# A nanobody against a Sphingomonas HEAT repeat protein

Our target is a HEAT repeat-containing protein from an unclassified Sphingomonas, possibly just one domain of it. The site lies on helices, where hydrophobic residues sit among charged ones.

Here is the target: MMDRDLARIVIGSAFRASRELTELVPLLKEHDDQSEDLRLGLASAIAEIGQAVLNPLFEAFPDMEAETDNLIERYGRAI

And here is the starting nanobody, 113 residues long: DVQLVESGGGLVQPGGSLRLSCAASESVSTWYFDAWYRQGPGEQRELVAVIWSGDTYDYADSVKGRFTISRDNAKNMVYLLMSNLRPEDTAVYYCNRGIPGPWGQGTQVTVSS

Backbone model:
């Protein structure tokens, strides 16, 4: 099906995008006291990345899920 | 593998209170956020409360002032204290910690006279 190298690229991009969105939260809170709805939207977007992108890839490549879990446990991040 | 198990739901009268719990098999604080979602009959799942990794707390307008999300990192627990419950709060409640995004089975909350 999908090449393993391509799957690693997509997985890595999904984690980087999620981290980048998360980093906006303190910036928005500090500079816009009415940004709560947008921050809720960010959480919803991050959860959708997990459900729509990462879950199908980890079902197809369970060894990559185990690898990712080990990295997060050991280093606190996947990439 | 991180496992999430919700509990604490039940049948309660309007105006009542419940405390939901979410047990995680590993530390809750290492990810992007901890959140509670709910899904009512025939509805899409909606976010009701979130604690971001930097300890920012956000709530949906429909639950502000009535619900309080909290966590206990030493116990790997996330909680939702629900007060002044309304029939509209009837739903299955799920916890989630963002990415990667497994969902648990949820816990049913029913608010009915």
């Amino acid at each position: 099906m999908m090449d393993r190298d391509l799957a690693r690229i997509v997985i890595g991009s999904a984690f980087r995008a999620s981290r980048e969105l998360t980093e906006l939260v303190p910036l928005l809170k500090e500079h816009d006291d009415q940004s709560e709805d947008l921050r809720l939207g960010l959480a919803s977007a991050i959860a959708e990345i997990g459900q729509a992108v990462l879950n199908p890839l980890f079902e197809a490549f369970p060894d990559m899920e185990a690898e990712t879990d080990n990295l997060i446990e050991r280093y606190g991040r996947a990439i | 593998d991180v496992q999430l198990v919700e509990s604490g739901g039940g049948l309660v009268q309007p105006g009542g209170s419940l405390r939901l719990s979410c047990a995680a098999s590993e530390s809750v604080s290492t990810w992007y956020f901890d959140a509670w979602y709910r899904q009512g009959p025939g509805e899409q799942r909606e976010l009701v409360a979130v604690i971001w990794s930097g300890d920012t707390y956000d709530y949906a307008d429909s639950v502000k002032g009535r619900f309080t999300i909290s966590r206990d990192n030493a116990k790997n627990m996330v909680y939702l204290l629900m007060s002044n419950l309304r029939p509209e709060d009837t739903a299955v409640y799920y916890c989630n910690r963002g990415i990667p995004g497994p969902w648990g089975q949820g816990t049913q909350v029913t608010v009915s006279s």

Numbering runs sequentially along each chain, with no antibody scheme. Every structure and outcome here comes from computation, and none from experiment. We compare each mutant with the incumbent, the best design so far.

## The CDR2 edge and the CDR1 aromatics

We begin with aspartate 58 to glutamate. The binder's Asp58 forms a salt bridge with target Arg39 and rests against Leu40 and the like-charged Glu36. Computed binding goes down. Glutamate keeps the bridge and the nearby repulsion but stops packing on Glu36, so the longer chain may simply fit less well.

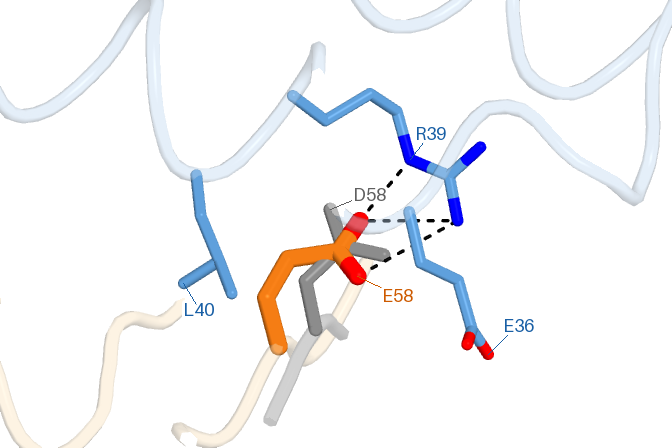
Aspartate 58 to glutamate beside Glu36, Arg39 and Leu40, with the old side chain gray, the new one orange and target residues blue. Only one of the repeated predictions is pictured each time, with dashes for its possible hydrogen bonds; the text goes by what most predictions agree on, which may be fewer bonds.

Next is tyrosine 32 to leucine. The binder's Tyr32 hydrogen-bonds to the backbone of target Phe15 and lies against Ser18, Arg19, Thr22 and Ile46. Predicted affinity hardly moves. Leucine reaches only Ser18 and Thr22, which suggests that the hydrogen bond is dispensable, though small gains elsewhere may compensate.

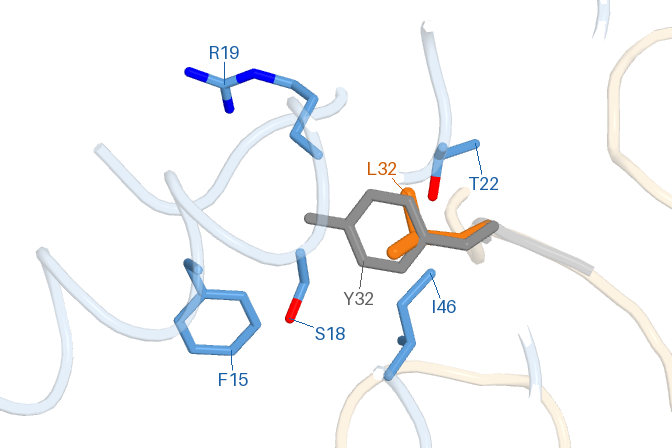
Tyrosine 32 to leucine, with target Phe15, Ser18, Arg19, Thr22 and Ile46.

Now we combine tryptophan 31 to aspartate, tyrosine 32 to lysine, threonine 56 to proline and proline 100 to threonine. Besides Tyr32's contacts, this involves Trp31 on target Ile72, Thr56 on Val25, Lys29 and Arg39, and Pro100 on Phe15. The modelled interaction gets weaker. Both new charged residues scarcely reach the target, and the proline keeps only Lys29. Lost aromatic packing is a plausible cause, but the edits are entangled.

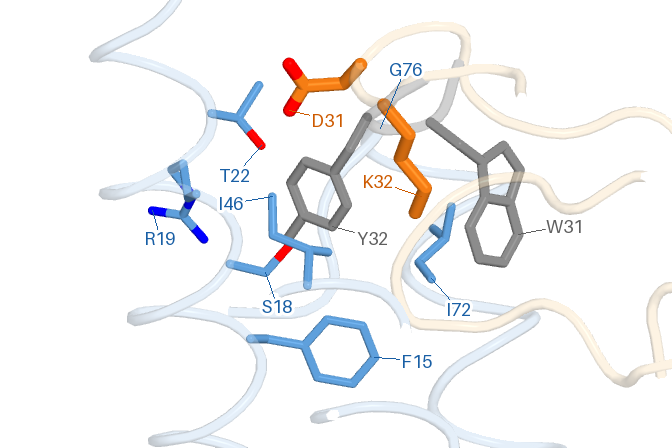
Tyrosine 32 to lysine and tryptophan 31 to aspartate, with target Phe15, Arg19, Ile46 and Ile72.

The following mutant takes tyrosine 32 to lysine, tryptophan 52 to phenylalanine, aspartate 58 to tyrosine and tyrosine 59 to isoleucine. The binder's Trp52 covers target Thr22, Val25, Leu42, Ala43 and Ile46, while Tyr59's backbone hydrogen-bonds to Glu36. By the model, this mutant is far less likely to bind. It has no reliable placement on the target, perhaps because several anchors change together.

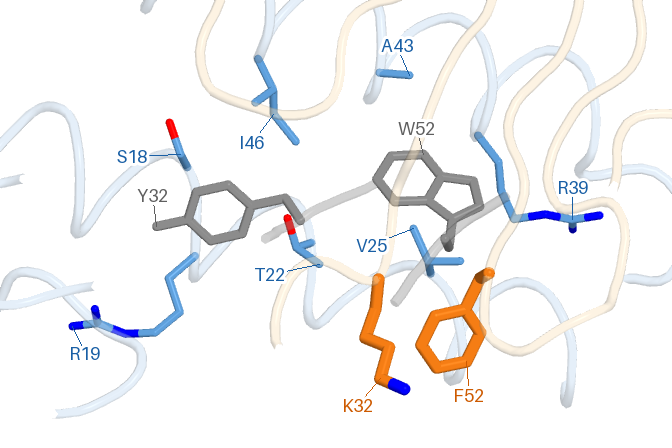
Tryptophan 52 to phenylalanine and tyrosine 32 to lysine, laid onto the incumbent's pose near target Arg19, Thr22, Val25 and Ile46.

What about tyrosine 32 to lysine alone, replacing the ring that lies between target Arg19 and Ile46? It comes out behind in the prediction. Lysine finds no stable contact, and the binder's Thr56 loses Val25. A flexible positive charge probably suits neither the hydrophobic surface nor the neighboring arginine.

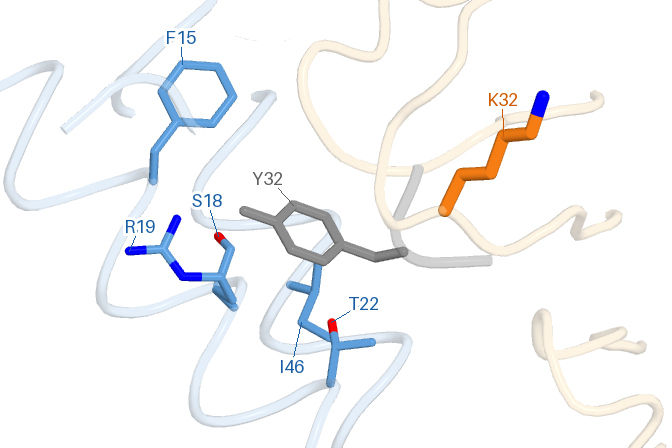
Tyrosine 32 to lysine, with target Phe15, Ser18, Arg19, Thr22 and Ile46.

Then comes tyrosine 32 to phenylalanine, removing the hydroxyl from the residue that hydrogen-bonds to target Phe15. Computed binding goes up sharply, and this becomes the incumbent. The ring packs on Phe15, Ser18, Arg19 and Ile46. The binder's Trp31 gains target Phe58 and Thr68, and the backbone of its Ser29 bonds to Asp69. My inference is that a nonpolar ring lets CDR1 settle better, with more surface than leucine offers and no hydroxyl to accommodate.

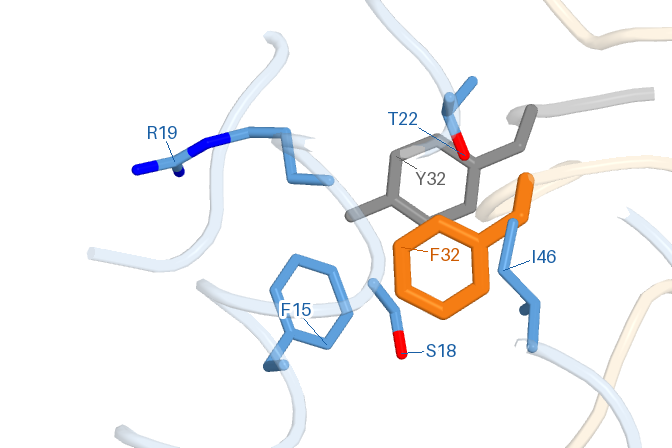
Tyrosine 32 to phenylalanine, with target Phe15, Ser18, Arg19, Thr22 and Ile46.

## CDR2 and CDR3 along the helices

With Phe32 in place, we take threonine 56 to isoleucine, tyrosine 57 to threonine, isoleucine 99 to glycine and proline 100 to leucine. In this incumbent, Thr56 lies on target Val25 and Lys29, Pro100 lies on Leu54 and Phe58, and Tyr57 and Ile99 only graze the surface. Predicted affinity is higher, so all four edits carry forward.

Ile56 adds target Pro26, Thr57 stays marginal, and Leu100 retains Leu54. The backbone of Gly99 hydrogen-bonds to Asn55 and to the backbone of Gln51. Glycine may let the loop approach more closely, and isoleucine suits a nonpolar patch, but we cannot divide the credit.

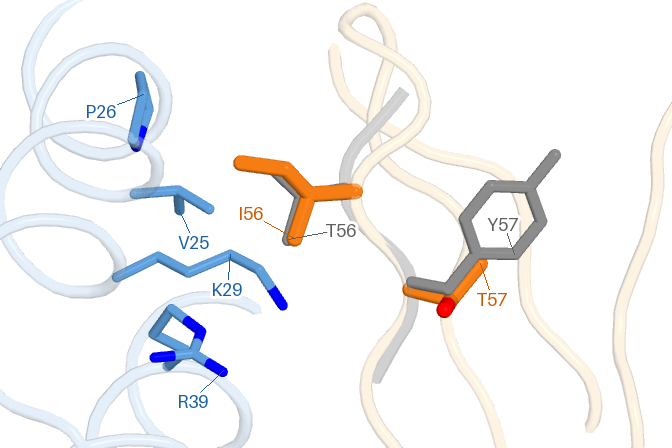
Threonine 56 to isoleucine and tyrosine 57 to threonine, with target Val25, Pro26, Lys29 and Arg39.

We move to glycine 98 to tryptophan, where the glycine just brushes target Ile46, Ala47 and Gly50. The prediction is essentially level. The new ring packs on Phe15 and Leu54, but the binder's Trp31 loses target Phe58 and Thr68, and Ser29 loses its bond to Asp69. One loop seems to gain at the other's expense.

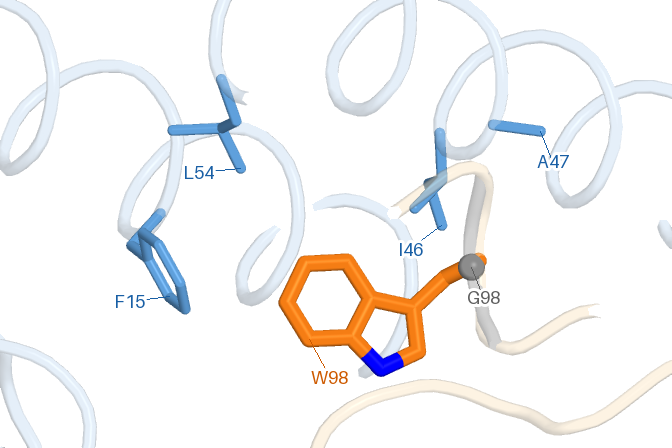
Glycine 98 to tryptophan, with target Phe15, Ile46, Ala47 and Leu54.

Now consider serine 29 to lysine, tryptophan 52 to tyrosine, threonine 57 to arginine and leucine 100 to aspartate. Ser29 bonds to target Asp69, Trp52 spans Thr22 to Ile46, Thr57 is peripheral, and Leu100 rests on Leu54. The mutant falls behind in the prediction, and its pose shifts. The new lysine pairs with Glu73 and the arginine makes a backbone hydrogen bond, but Tyr52 misses Leu42 and Ala43, and Asp100 leaves Leu54. The polar gains apparently fail to repay the lost packing.

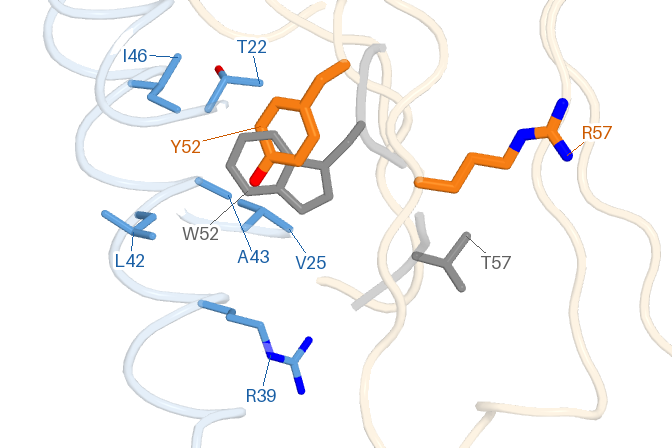
Tryptophan 52 to tyrosine and threonine 57 to arginine, with target Thr22, Val25, Leu42, Ala43 and Ile46.

## The hydrophobic center

Here we have serine 29 to phenylalanine, phenylalanine 32 to leucine, phenylalanine 33 to arginine and glycine 101 to serine. The binder's Phe32 and Phe33 share target Ile46, with Phe33 also on Ala43, while the backbones of Ser29 and Gly101 bond to Asp69 and Asn55 respectively. Computed binding drops. Those bonds survive, and Phe29 packs broadly around target Phe15 and Phe58. However, Leu32 makes little contact, Arg33 loses Ile46, and Trp31 gives up several partners. Weakening the center may outweigh the added ring.

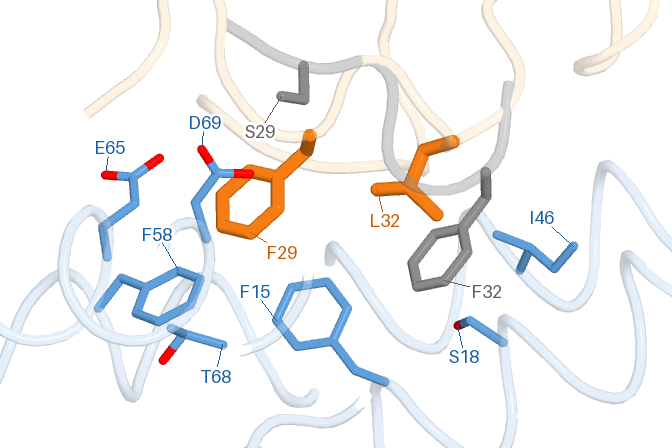
Serine 29 to phenylalanine and phenylalanine 32 to leucine, with target Phe15, Ile46, Phe58 and Asp69.

Take phenylalanine 33 to valine by itself, replacing the ring on target Ala43 and Ile46. Predicted affinity is lower. Valine hardly reaches either residue, so being hydrophobic seems insufficient here without size.

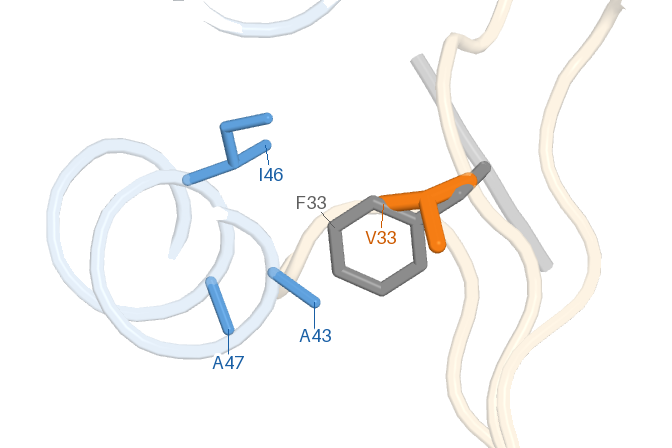
Phenylalanine 33 to valine, with target Ala43, Ile46 and Ala47.

Another mutant joins serine 29 to alanine, valine 50 to proline, tryptophan 52 to phenylalanine and leucine 100 to phenylalanine. Val50 only skims target Leu40 and Ala43, while the others hold Asp69, the patch around Leu42, and Leu54. The modelled interaction weakens. Pro50 packs more closely, but Phe52 keeps only Val25 and Ala43, Ala29 trades the Asp69 bond for Ile72, and Phe100 moves to target Phe58 and Glu65. The smaller ring at 52 is one suspect among several.

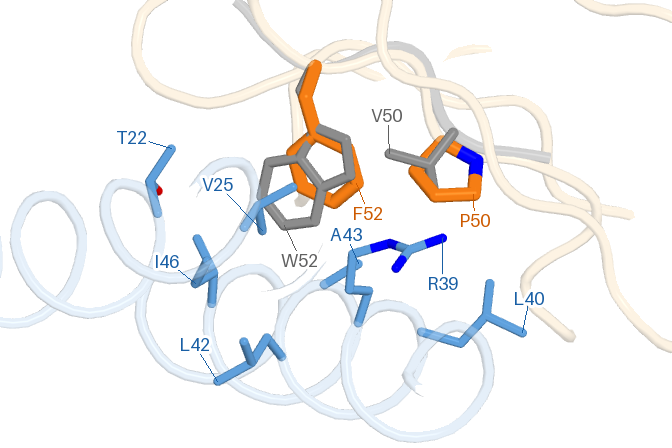
Tryptophan 52 to phenylalanine and valine 50 to proline, with target Val25, Leu40, Leu42, Ala43 and Ile46.

## Around the rim

We turn to glycine 101 to arginine, at a position whose backbone bonds to target Asn55. Computed binding stays about where it was. Arginine keeps that bond, packs on target Phe58 and Glu59, and forms a salt bridge with Glu65, while Gly99 loses its bond to Gln51. That loss, with the cost of immobilizing a long side chain, could cancel the gains.

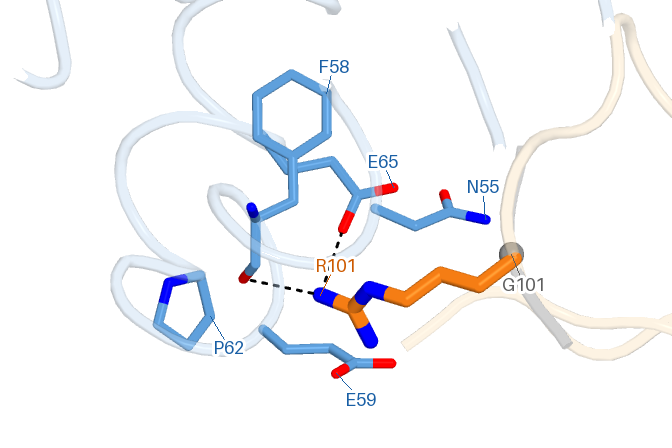
Glycine 101 to arginine, with target Asn55, Phe58, Glu59 and Glu65.

Next come serine 27 to asparagine, serine 29 to alanine, aspartate 58 to leucine and leucine 100 to phenylalanine. Ser27 grazes target Asp69, Ser29 bonds to it, Asp58 pairs with Arg39, and Leu100 touches Leu54. Predicted affinity is much lower. Leu58 keeps the packing but cannot form the salt bridge. The Asp69 bond goes too, as do Tyr59's bond to Glu36 and Trp52's contact with Leu42. A loosened CDR2 could explain this, though no edit is isolated.

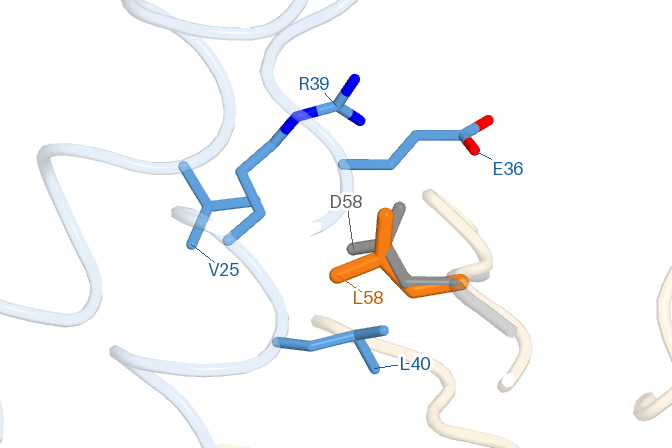
Aspartate 58 to leucine, with target Val25, Glu36, Arg39 and Leu40.

Now we try just serine 29 to valine, at the backbone link to target Asp69. The model sees little difference. Valine loses the bond and packs on Ile72 and Glu73, apparently an even exchange.

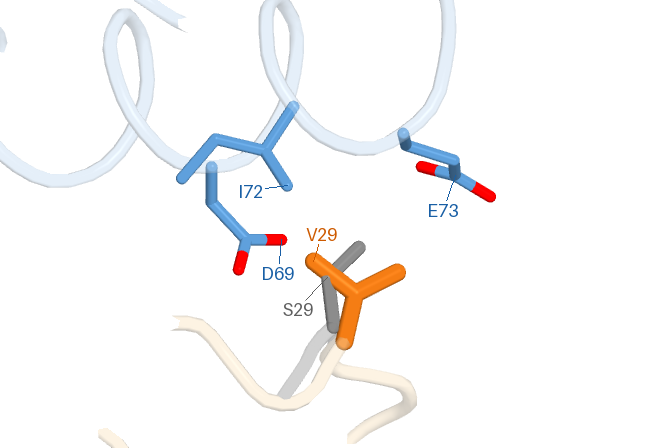
Serine 29 to valine, with target Asp69, Ile72 and Glu73.

At the same Asp69 contact, we try serine 29 to asparagine. The modelled interaction is about as strong as the incumbent's. Asparagine keeps the backbone bond, adds further hydrogen bonding to Asp69 and touches Glu73. Such bonds at an edge may do little more than replace bonds to water.

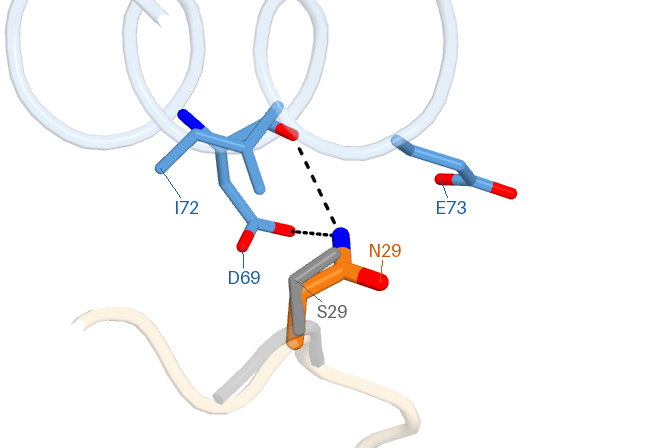
Serine 29 to asparagine, with target Asp69, Ile72 and Glu73.

Then we have serine 27 to alanine, tryptophan 52 to aspartate, aspartate 58 to tyrosine and leucine 100 to serine. These replace a faint touch on target Asp69, the broad packing around Leu42, the Arg39 bridge and the Leu54 contact. Computed binding falls steeply, and the model cannot place the nanobody with confidence. Putting a charge on a hydrophobic patch while removing the bridge is a likely reason.

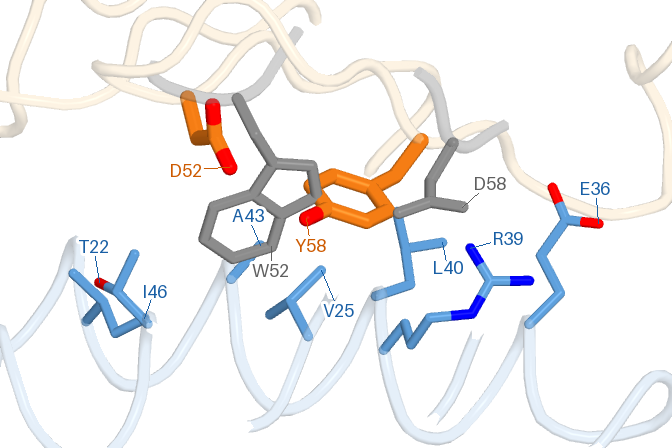
Aspartate 58 to tyrosine and tryptophan 52 to aspartate, with target Val25, Glu36, Arg39, Leu40 and Ile46.

Consider valine 28 to leucine, serine 53 to lysine, tyrosine 59 to phenylalanine and leucine 100 to asparagine. Val28 and Ser53 lightly touch target Asp69 and Thr22, Tyr59's backbone bonds to Glu36, and Leu100 sits on Leu54. The prediction shows no real change. Phe59 keeps the backbone bond, Lys53 bonds to the backbone of Gly76, and Asn100 makes little contact. The binder's Arg97 pairs with Asp69 while Ser29 lets go of it, so modest gains and losses may balance.

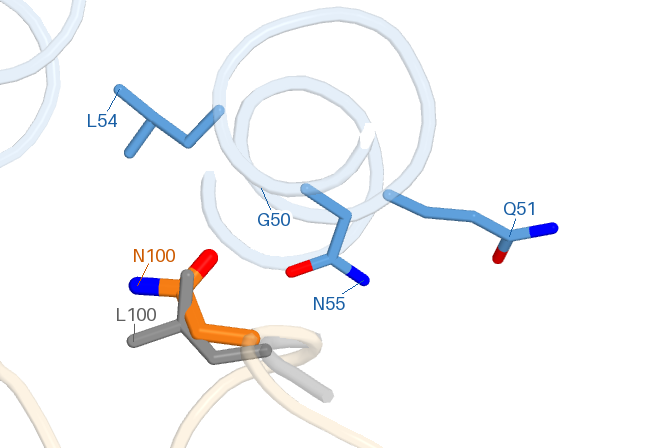
Leucine 100 to asparagine, with target Gly50, Gln51, Leu54 and Asn55.

We also test leucine 100 to isoleucine, again at the contact with target Leu54. Predicted affinity holds steady. Isoleucine packs on the same residue, suggesting that the exact branching matters little.

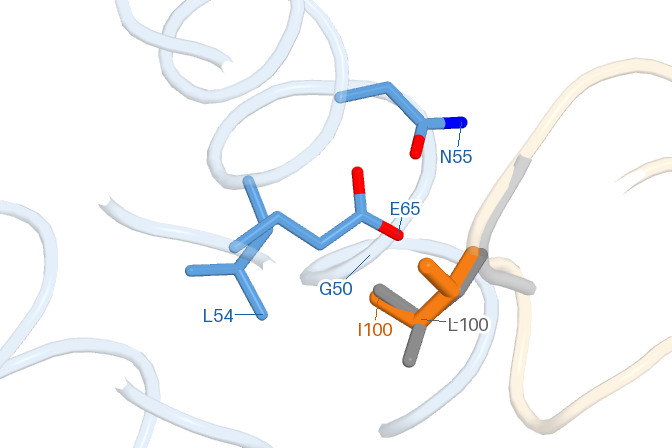
Leucine 100 to isoleucine, with target Gly50, Leu54, Asn55 and Glu65.

## What this target wants

The best design carries tyrosine 32 to phenylalanine, threonine 56 to isoleucine, tyrosine 57 to threonine, isoleucine 99 to glycine and proline 100 to leucine. It comes out far ahead of the start in the prediction, with a confidently modelled interface.

Its sequence is: DVQLVESGGGLVQPGGSLRLSCAASESVSTWFFDAWYRQGPGEQRELVAVIWSGDITDYADSVKGRFTISRDNAKNMVYLLMSNLRPEDTAVYYCNRGGLGPWGQGTQVTVSS

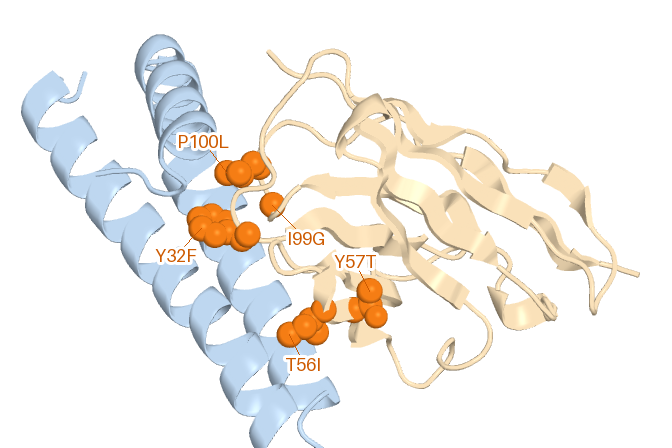
The final complex, with the target pale blue, the binder pale orange and side chains that differ from the start as orange spheres.

The predictions favor an aromatic center over target Phe15, Ala43 and Ile46. The clearest evidence is for phenylalanine at binder positions 32 and 33. Tryptophans at 31 and 52 pack widely, and every mutant replacing either falls behind, although always with other edits present.

Beside that center, the model prefers the short aspartate at binder position 58, paired with target Arg39. It also favors, as a group, isoleucine at 56 on Val25 and Pro26, threonine at 57, glycine at 99 with its backbone against Gln51 and Asn55, and leucine at 100 on Leu54, where isoleucine does about as well.

Binder positions 29, 98 and 101 tolerate the single edits tried, but their extra contacts bring no predicted gain. What the predictions warn against is shrinking the ring at 33, putting charge in place of the central aromatics, and lengthening or removing the acid that meets target Arg39.